The target is an NF045616 family extracytoplasmic (lipo)protein from Acinetobacter.

Target sequence: MNKSVFLYVSIGLFISGCNQQNHELNIKMSNENLCIYTNEHQGYKTENFLVHFGLINFDKDYKAEYENKYNNTVFPTEIKNCIYIPLNKIEKDKAYTITLSTINKTFTSRICILEKNNSFSIKQVKAGESTCD

Starting minibinder: MEIEILSAKMKGNKLSVLVEVDGEEVKPFFRVDEDGDVFLLRSYPEAKKGKTLRLAARLEDGKLVIEPED

This is the structural model for those sequences.
């Protein structure tokens, strides 16, 4: 039997400087994996975070085709401590949004994995586009 | 700044909140786990309105608090 969770949403008013939630996620190819990291200089601290991705589709609400929760895991702040995503979880020649989420931040990249000449490469997808062209 | 929660809808472990801030609608979308973890998945519409209001979220005493980010 699942526990019932009752959530109360409260709005508090906080006024200070300008901030942006739109953070870039860095992605590198590493063997048969993608290596993702944030470049946030937080040291090597553990956090809870979610890695999720789905196909880009402007006609529908976002739906992640993949979600993986990381508990008490060193936050990926550089290539050395990146999170690996197996390439077999990503369809080739299709455009994805790949996101790492905390409670209040998202780190996002829009990419395609292209297969040419028996190798894979990462192509960045421009904002507003949903194809690998 | 005038802030109003217009609606909240929970489906499974996903929570959509519709918020109006100074006449602009923002729809933060969260994953809410049974162990109390909350993750911001996306805030709609990010690209359509030309003006982006940032929202911060945190847990406070078992409540999800959503407020404007600095």
């Amino acid at each position: 039997m699942n526990k019932s969770v009752f959530l109360y949403v409260s709005i508090g008013l906080f006024i200070s400087g300008c901030n942006q939630q739109n953070h870039e996620l860095n992605i590198k190819m590493s063997n048969e994996n993608l290596c993702i990291y944030t470049n946030e200089h937080q040291g090597y601290k553990t956090e809870n975070f979610l890695v999720h991705f789905g196909l880009i589709n402007f006609d529908k609400d976002y739906k992640a085709e993949y979600e993986n929760k990381y508990n008490n895991t060193v936050f990926p702040t550089e290539i050395k401590n990146c999170i690996y995503i197996p390439l077999n979880k990503i369809e080739k020649d299709k455009a994805y949004t790949i996101t790492l989420s905390t409670i209040n931040k998202t780190f996002t990249s829009r990419i395609c994995i292209l297969e040419k000449n028996n190798s894979f490469s990462i192509k960045q997808v421009k904002a507003g586009e949903s194809t690998c062209d | 700044m005038e802030i109003e929660i217009l609606s909240a809808k929970m489906k499974g472990n996903k929570l959509s909140v519709l918020v109006e801030v100074d006449g602009e609608e923002v729809k933060p979308f969260f994953r809410v786990d049974e162990d109390g973890d909350v993750f911001l998945l996306r805030s709609y519409p990010e690209a359509k309105k030309g003006k982006t209001l940032r929202l911060a979220a945190r847990l406070e005493d078992g409540k999800l608090v959503i407020e404007p980010e600095d």

All structures and binding changes described here are computed predictions, not laboratory measurements.

## Variant 1

With binder Lys14 to Pro, Glu34 to Asp and Val65 to Ile, the design is expected to bind less tightly than the start, which remains the running best. Lys14 originally forms a salt bridge with target Glu67, while the other two only graze the target. The variant cannot be placed reliably. Proline removes the charge and may distort its strand, though its effect is not isolated.

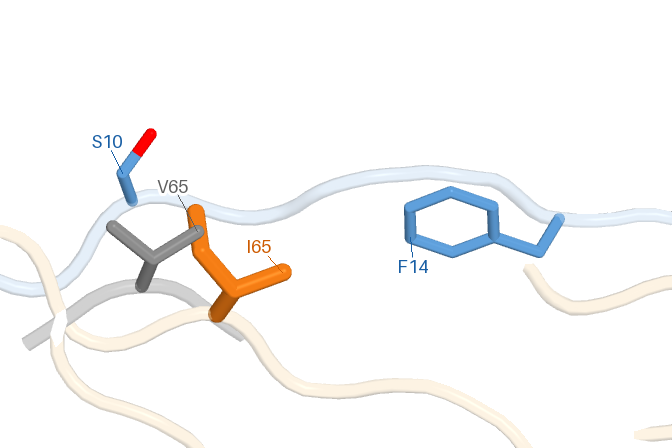
Binder Val65 to Ile, with the old side chain in gray, the new one in orange, and target Ser10 and Phe14 in blue. These views use one predicted model apiece and draw its polar contacts as dashes; only those that persist from model to model count as bonds in the text.

## Variant 2

When the binder takes Leu15 to Tyr, Leu59 to Ala and Leu64 to Ala, the predicted interaction suffers greatly. Beforehand, Leu64 pairs its backbone with target Tyr8 and Ser10, and the other leucines hardly meet the target. Afterward, no dependable arrangement emerges. Replacing three hydrophobic strand residues may disturb the binder's own packing.

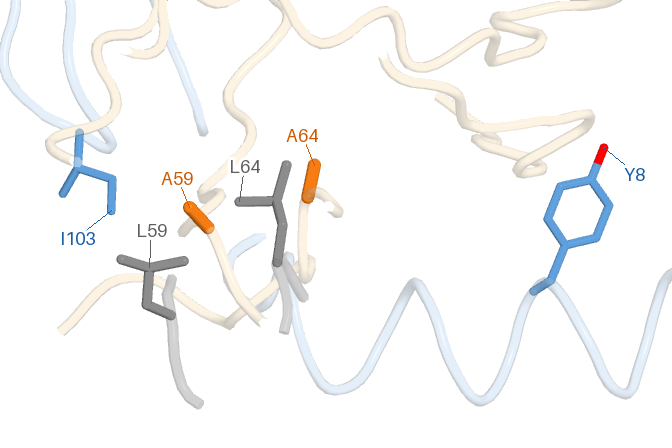
Binder Leu64 to Ala and Leu59 to Ala, with target Tyr8 and Ile103.

## Variant 3

With binder Arg42 to Leu, Glu67 to Asn and Glu69 to Asn, modelled affinity is far lower. The original residues rest against target Tyr62, Phe14 and Asn19, respectively. The new complex is too uncertain to show which replacement matters.

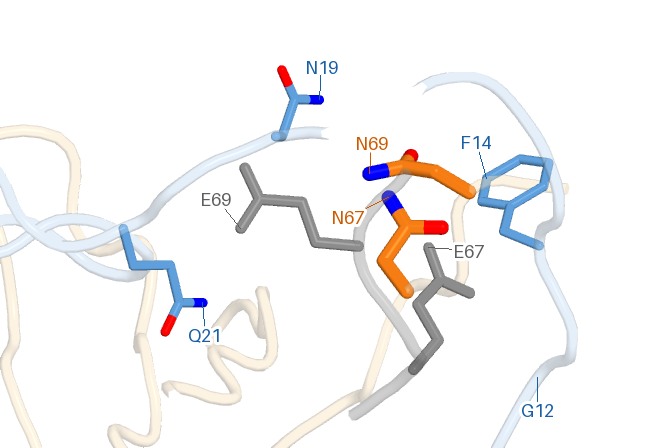
Binder Glu69 to Asn and Glu67 to Asn, overlaid on the earlier pose, with target Gly12, Phe14, Asn19 and Gln21.

## Variant 4

Binder Arg54 to Asn and Leu64 to Ile are together predicted to favor complex formation, and this variant becomes the running best. Position 54 exchanges packing against target Gln20 for a hydrogen bond to target Thr106, a task suited to a small amide. Position 64 gives up its backbone pairing, which thus appears dispensable. Binder Tyr44 gains contact with target Asp61, and binder Glu69 engages target Asn104 and the Lys105 backbone. Neither replacement can be credited alone.

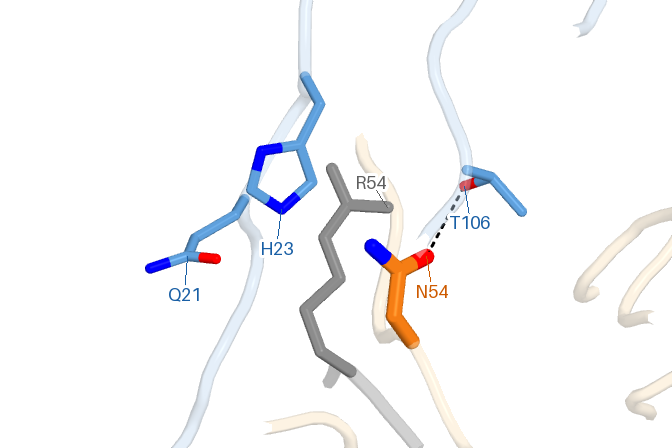
Binder Arg54 to Asn, with the old binder overlaid on the new pose, near target Gln21, His23 and Thr106.

## Variant 5

A binder carrying Asp22 to Glu, Lys63 to Phe and Glu69 to Asp is expected to bind less tightly than the running best. The binder shifts, Phe63 finds target Tyr8, and position 22 stays outside the interface. Glu69 hydrogen-bonds to the backbone of target Lys105 and Thr106, whereas Asp69 merely brushes that loop, perhaps because it is one methylene shorter.

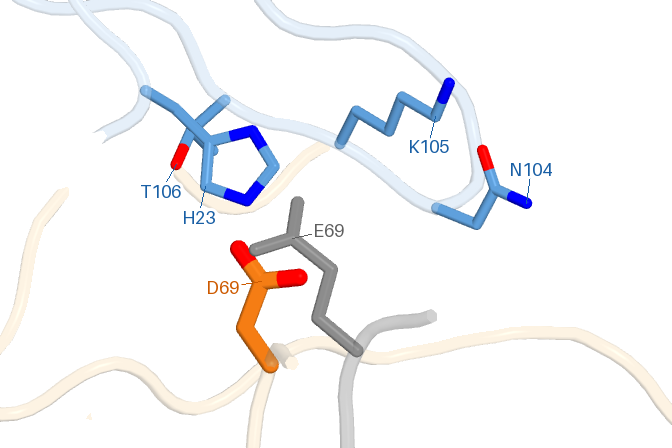
Binder Glu69 to Asp, with target His23, Asn104, Lys105 and Thr106.

## Variant 6

With binder Asp35 to Asn alone, the computed interaction suffers greatly. Asp35 forms a salt bridge from its loop to target Lys69, and the variant has no reliable placement. Asparagine keeps the size but drops the charge, suggesting that the charge is what counts.

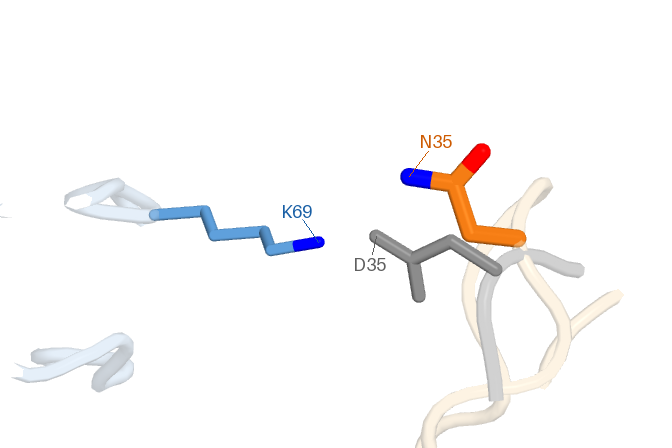
Binder Asp35 to Asn, with target Lys69.

## Variant 7

With binder Val26 to Ile, Arg42 to Gln and Lys49 to Pro, predicted affinity is far higher, and all three are carried forward. Arg42 lies against target Tyr62 and Thr97, while the neutral Gln42 keeps only Tyr62. Positions 26 and 49 have no persistent target contact before or after, although proline may stiffen its loop.

Farther away, binder Glu69 trades its hydrogen bond to the target Lys105 backbone for one to Thr106, and the backbone of binder Asp70 bonds to target His23 and Asn104. Binder Leu40 leaves target Thr106. These contacts do not reveal which replacement drives the gain.

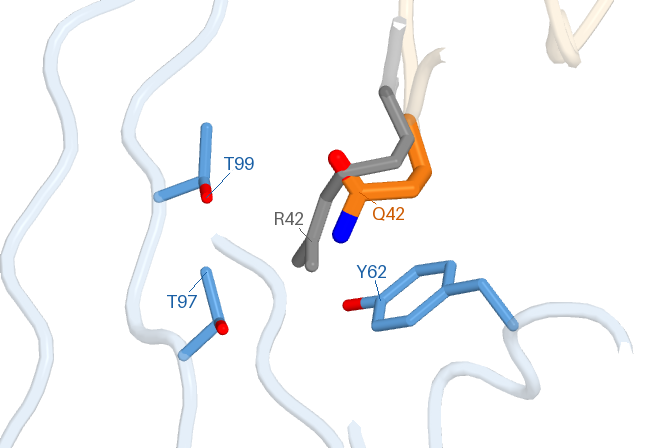
Binder Arg42 to Gln, with target Tyr62, Thr97 and Thr99.

## Variant 8

Binder Asp70 to Glu is predicted to favor complex formation and joins the running best. Both terminal residues hydrogen-bond to target His23 and Asn104 and lie against Asn104 and Lys105. Elsewhere, binder Phe29 leaves target Tyr62, and binder Glu46 loses its salt bridge with target Arg110. The contacts do not explain the improvement.

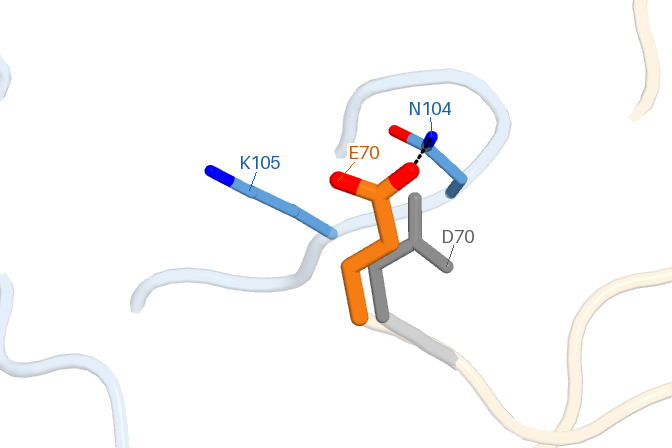
Binder Asp70 to Glu, with target Asn104 and Lys105.

## Variant 9

A binder with Lys14 to Tyr, Thr52 to Ser and Glu70 to Asp is expected to bind much less tightly. The pose moves, and the salt bridge from position 14 to target Glu67 becomes a hydrogen bond. Position 52 loses its hydrogen bond to target Asn22, and position 70 disengages. Each loss could contribute.

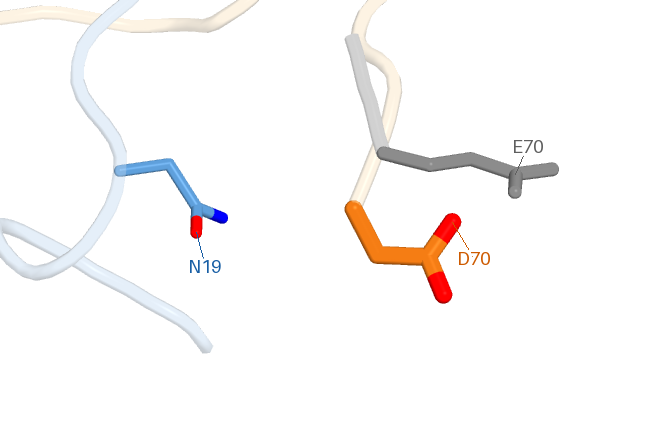
Binder Glu70 to Asp, with the old binder overlaid on the new pose, near target Asn19.

## Variant 10

With binder Lys14 to Tyr by itself, the modelled interaction suffers severely, and no trustworthy complex results. Tyrosine cannot supply the positive charge that pairs with target Glu67. Proline cannot either, so both replacements at this strand position are consistent with a need for the salt bridge.

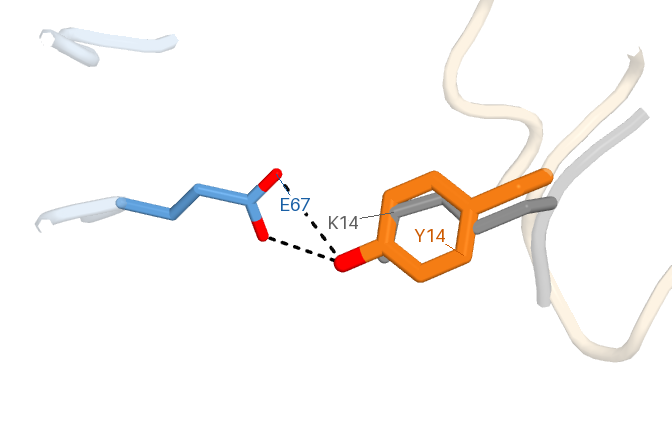
Binder Lys14 to Tyr, with target Glu67.

## Variant 11

With binder Pro68 to Val, computed affinity is far lower. Proline only skims target Gln21, and valine only skims target Leu13. However, the binder moves, and its Asn54 and Glu69 lose their backbone hydrogen bonds to target Gln21. Proline's rigid ring may serve to position the neighboring tail.

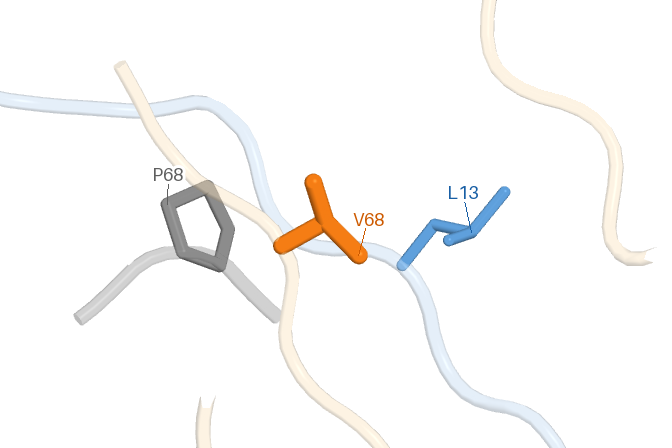
Binder Pro68 to Val, with the old binder overlaid on the new pose, near target Leu13.

## Variant 12

Binder Thr52 to Ser is predicted to disfavor complex formation. In this loop, threonine hydrogen-bonds to target Asn22, while serine makes only glancing contact with target Gln20. Both carry a hydroxyl, so threonine's methyl group may help to orient it.

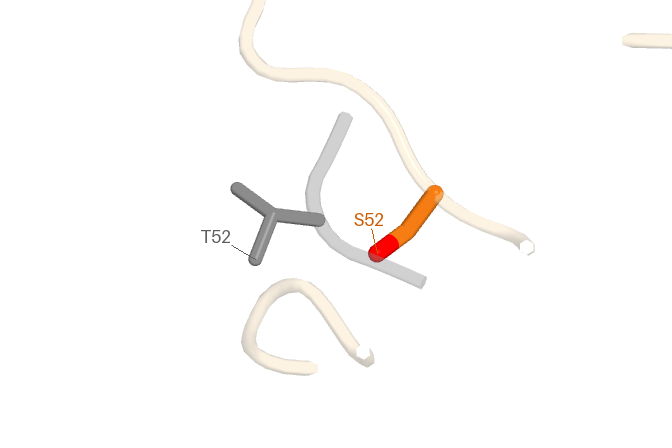
Binder Thr52 to Ser, with the old binder overlaid on the new pose and no target residue near enough to draw.

## Variant 13

The binder with Glu69 to Arg is expected to bind much less tightly. Arginine still meets target Lys105 and bonds to the Asn104 backbone, but glutamate's hydrogen bonds to target Gln21 and Thr106 disappear. Binder Glu70 also loses its backbone pairing with target Asn104. A positive hydrogen-bond donor seems a poor substitute for an acceptor beside this lysine-bearing loop.

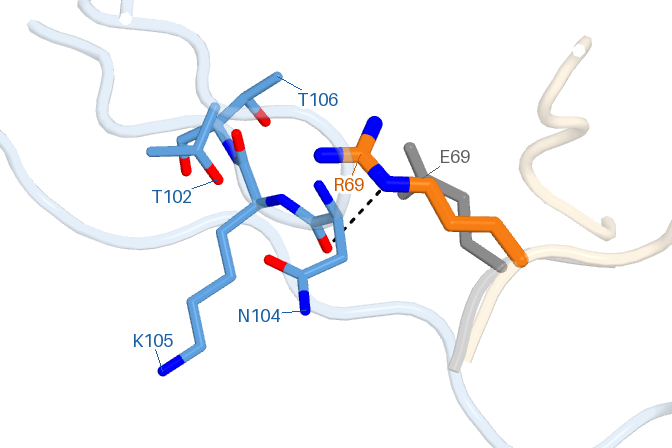
Binder Glu69 to Arg, with the old binder overlaid on the new pose, near target Thr102, Asn104, Lys105 and Thr106.

## Variant 14

When binder Thr52 to Ser and Pro68 to Val are combined, the predicted interaction suffers greatly. Ser52 has no lasting target contact, and binder Asn54 and Glu69 again lose their backbone bonds to target Gln21. Val68 now pairs its backbone with target Gly12, which apparently does not compensate.

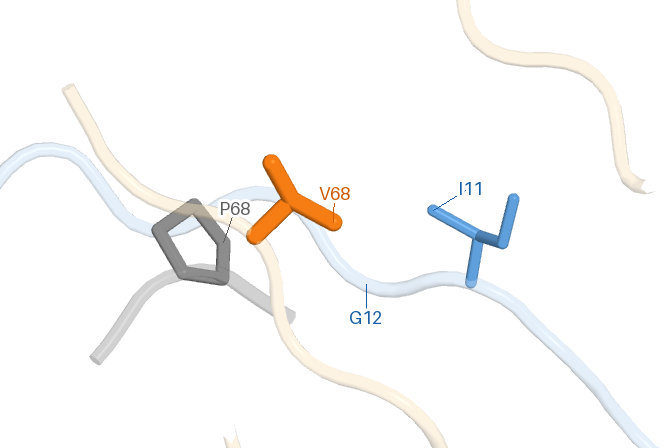
Binder Pro68 to Val, with the old binder overlaid on the new pose, near target Ile11 and Gly12.

## Variant 15

With binder Arg31 to Ser, Ala56 to Lys and Glu69 to Asp, modelled affinity is far lower, and the binder's placement is uncertain. Serine is unlikely to reproduce Arg31's packing against target Leu50 or its salt bridge with target Glu67. Lysine adds bulk and charge where Ala56 grazes target Ile103 and Asn104, and Asp69 may again fall short of target Thr106. These effects cannot be separated.

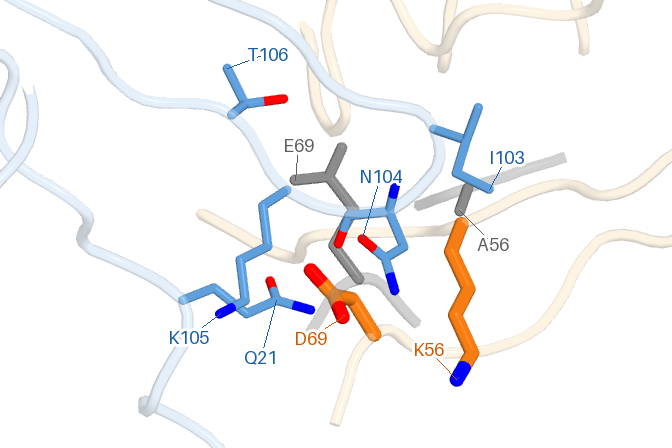
Binder Glu69 to Asp and Ala56 to Lys, overlaid on the earlier pose, with target Gln21 and Ile103 through Thr106.

## Variant 16

Binder Arg31 to Tyr, Glu46 to Ala and Glu70 to Lys are together predicted to disfavor complex formation strongly. Tyr31 still covers target Leu50 but forms no salt bridge with Glu67, and position 46 lets go of target Phe58. Lys70 retains only its backbone bonds, possibly because target Lys105 repels it. As the binder shifts, its Asp35 also loses the salt bridge with target Lys69.

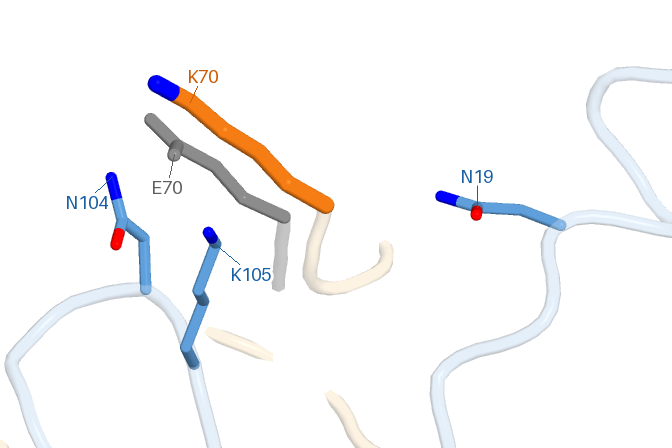
Binder Glu70 to Lys, with target Asn19, Asn104 and Lys105.

## What the target wants

The best design overall is variant 8, predicted to bind far better than the start. It carries Val26 to Ile, Arg42 to Gln, Lys49 to Pro, Arg54 to Asn, Leu64 to Ile and Asp70 to Glu.

Final sequence: MEIEILSAKMKGNKLSVLVEVDGEEIKPFFRVDEDGDVFLLQSYPEAKPGKTLNLAARLEDGKIVIEPEE

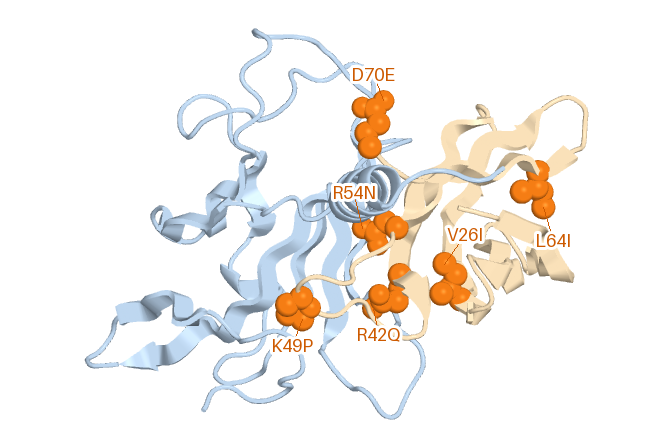
The final complex, with the target in pale blue, the binder in pale orange, and side chains that differ from the start as orange spheres.

The predictions favor complementary charges along one target strand: binder Lys14 and Arg31 for target Glu67, and binder Asp33, Asp35 and Asp37 for target Lys69. Beside these, binder Phe39 fills a patch around target Phe49 and Leu50, while binder Leu41, Gln42 and Tyr44 gather at target Tyr62. The aromatic and aliphatic residues here are never replaced, so their importance is inferred from contacts alone.

At the target's loops, the predictions favor threonine at binder position 52 for target Asn22, and proline at 68 followed by glutamates at 69 and 70 for target Asn104 through Thr106. The backbones of binder Asn54 and Glu69 hold target Gln21. The predictions argue against neutralizing binder position 14 or 35, trimming Thr52 to serine, loosening the backbone at Pro68, and shortening the terminal glutamates or reversing their charge.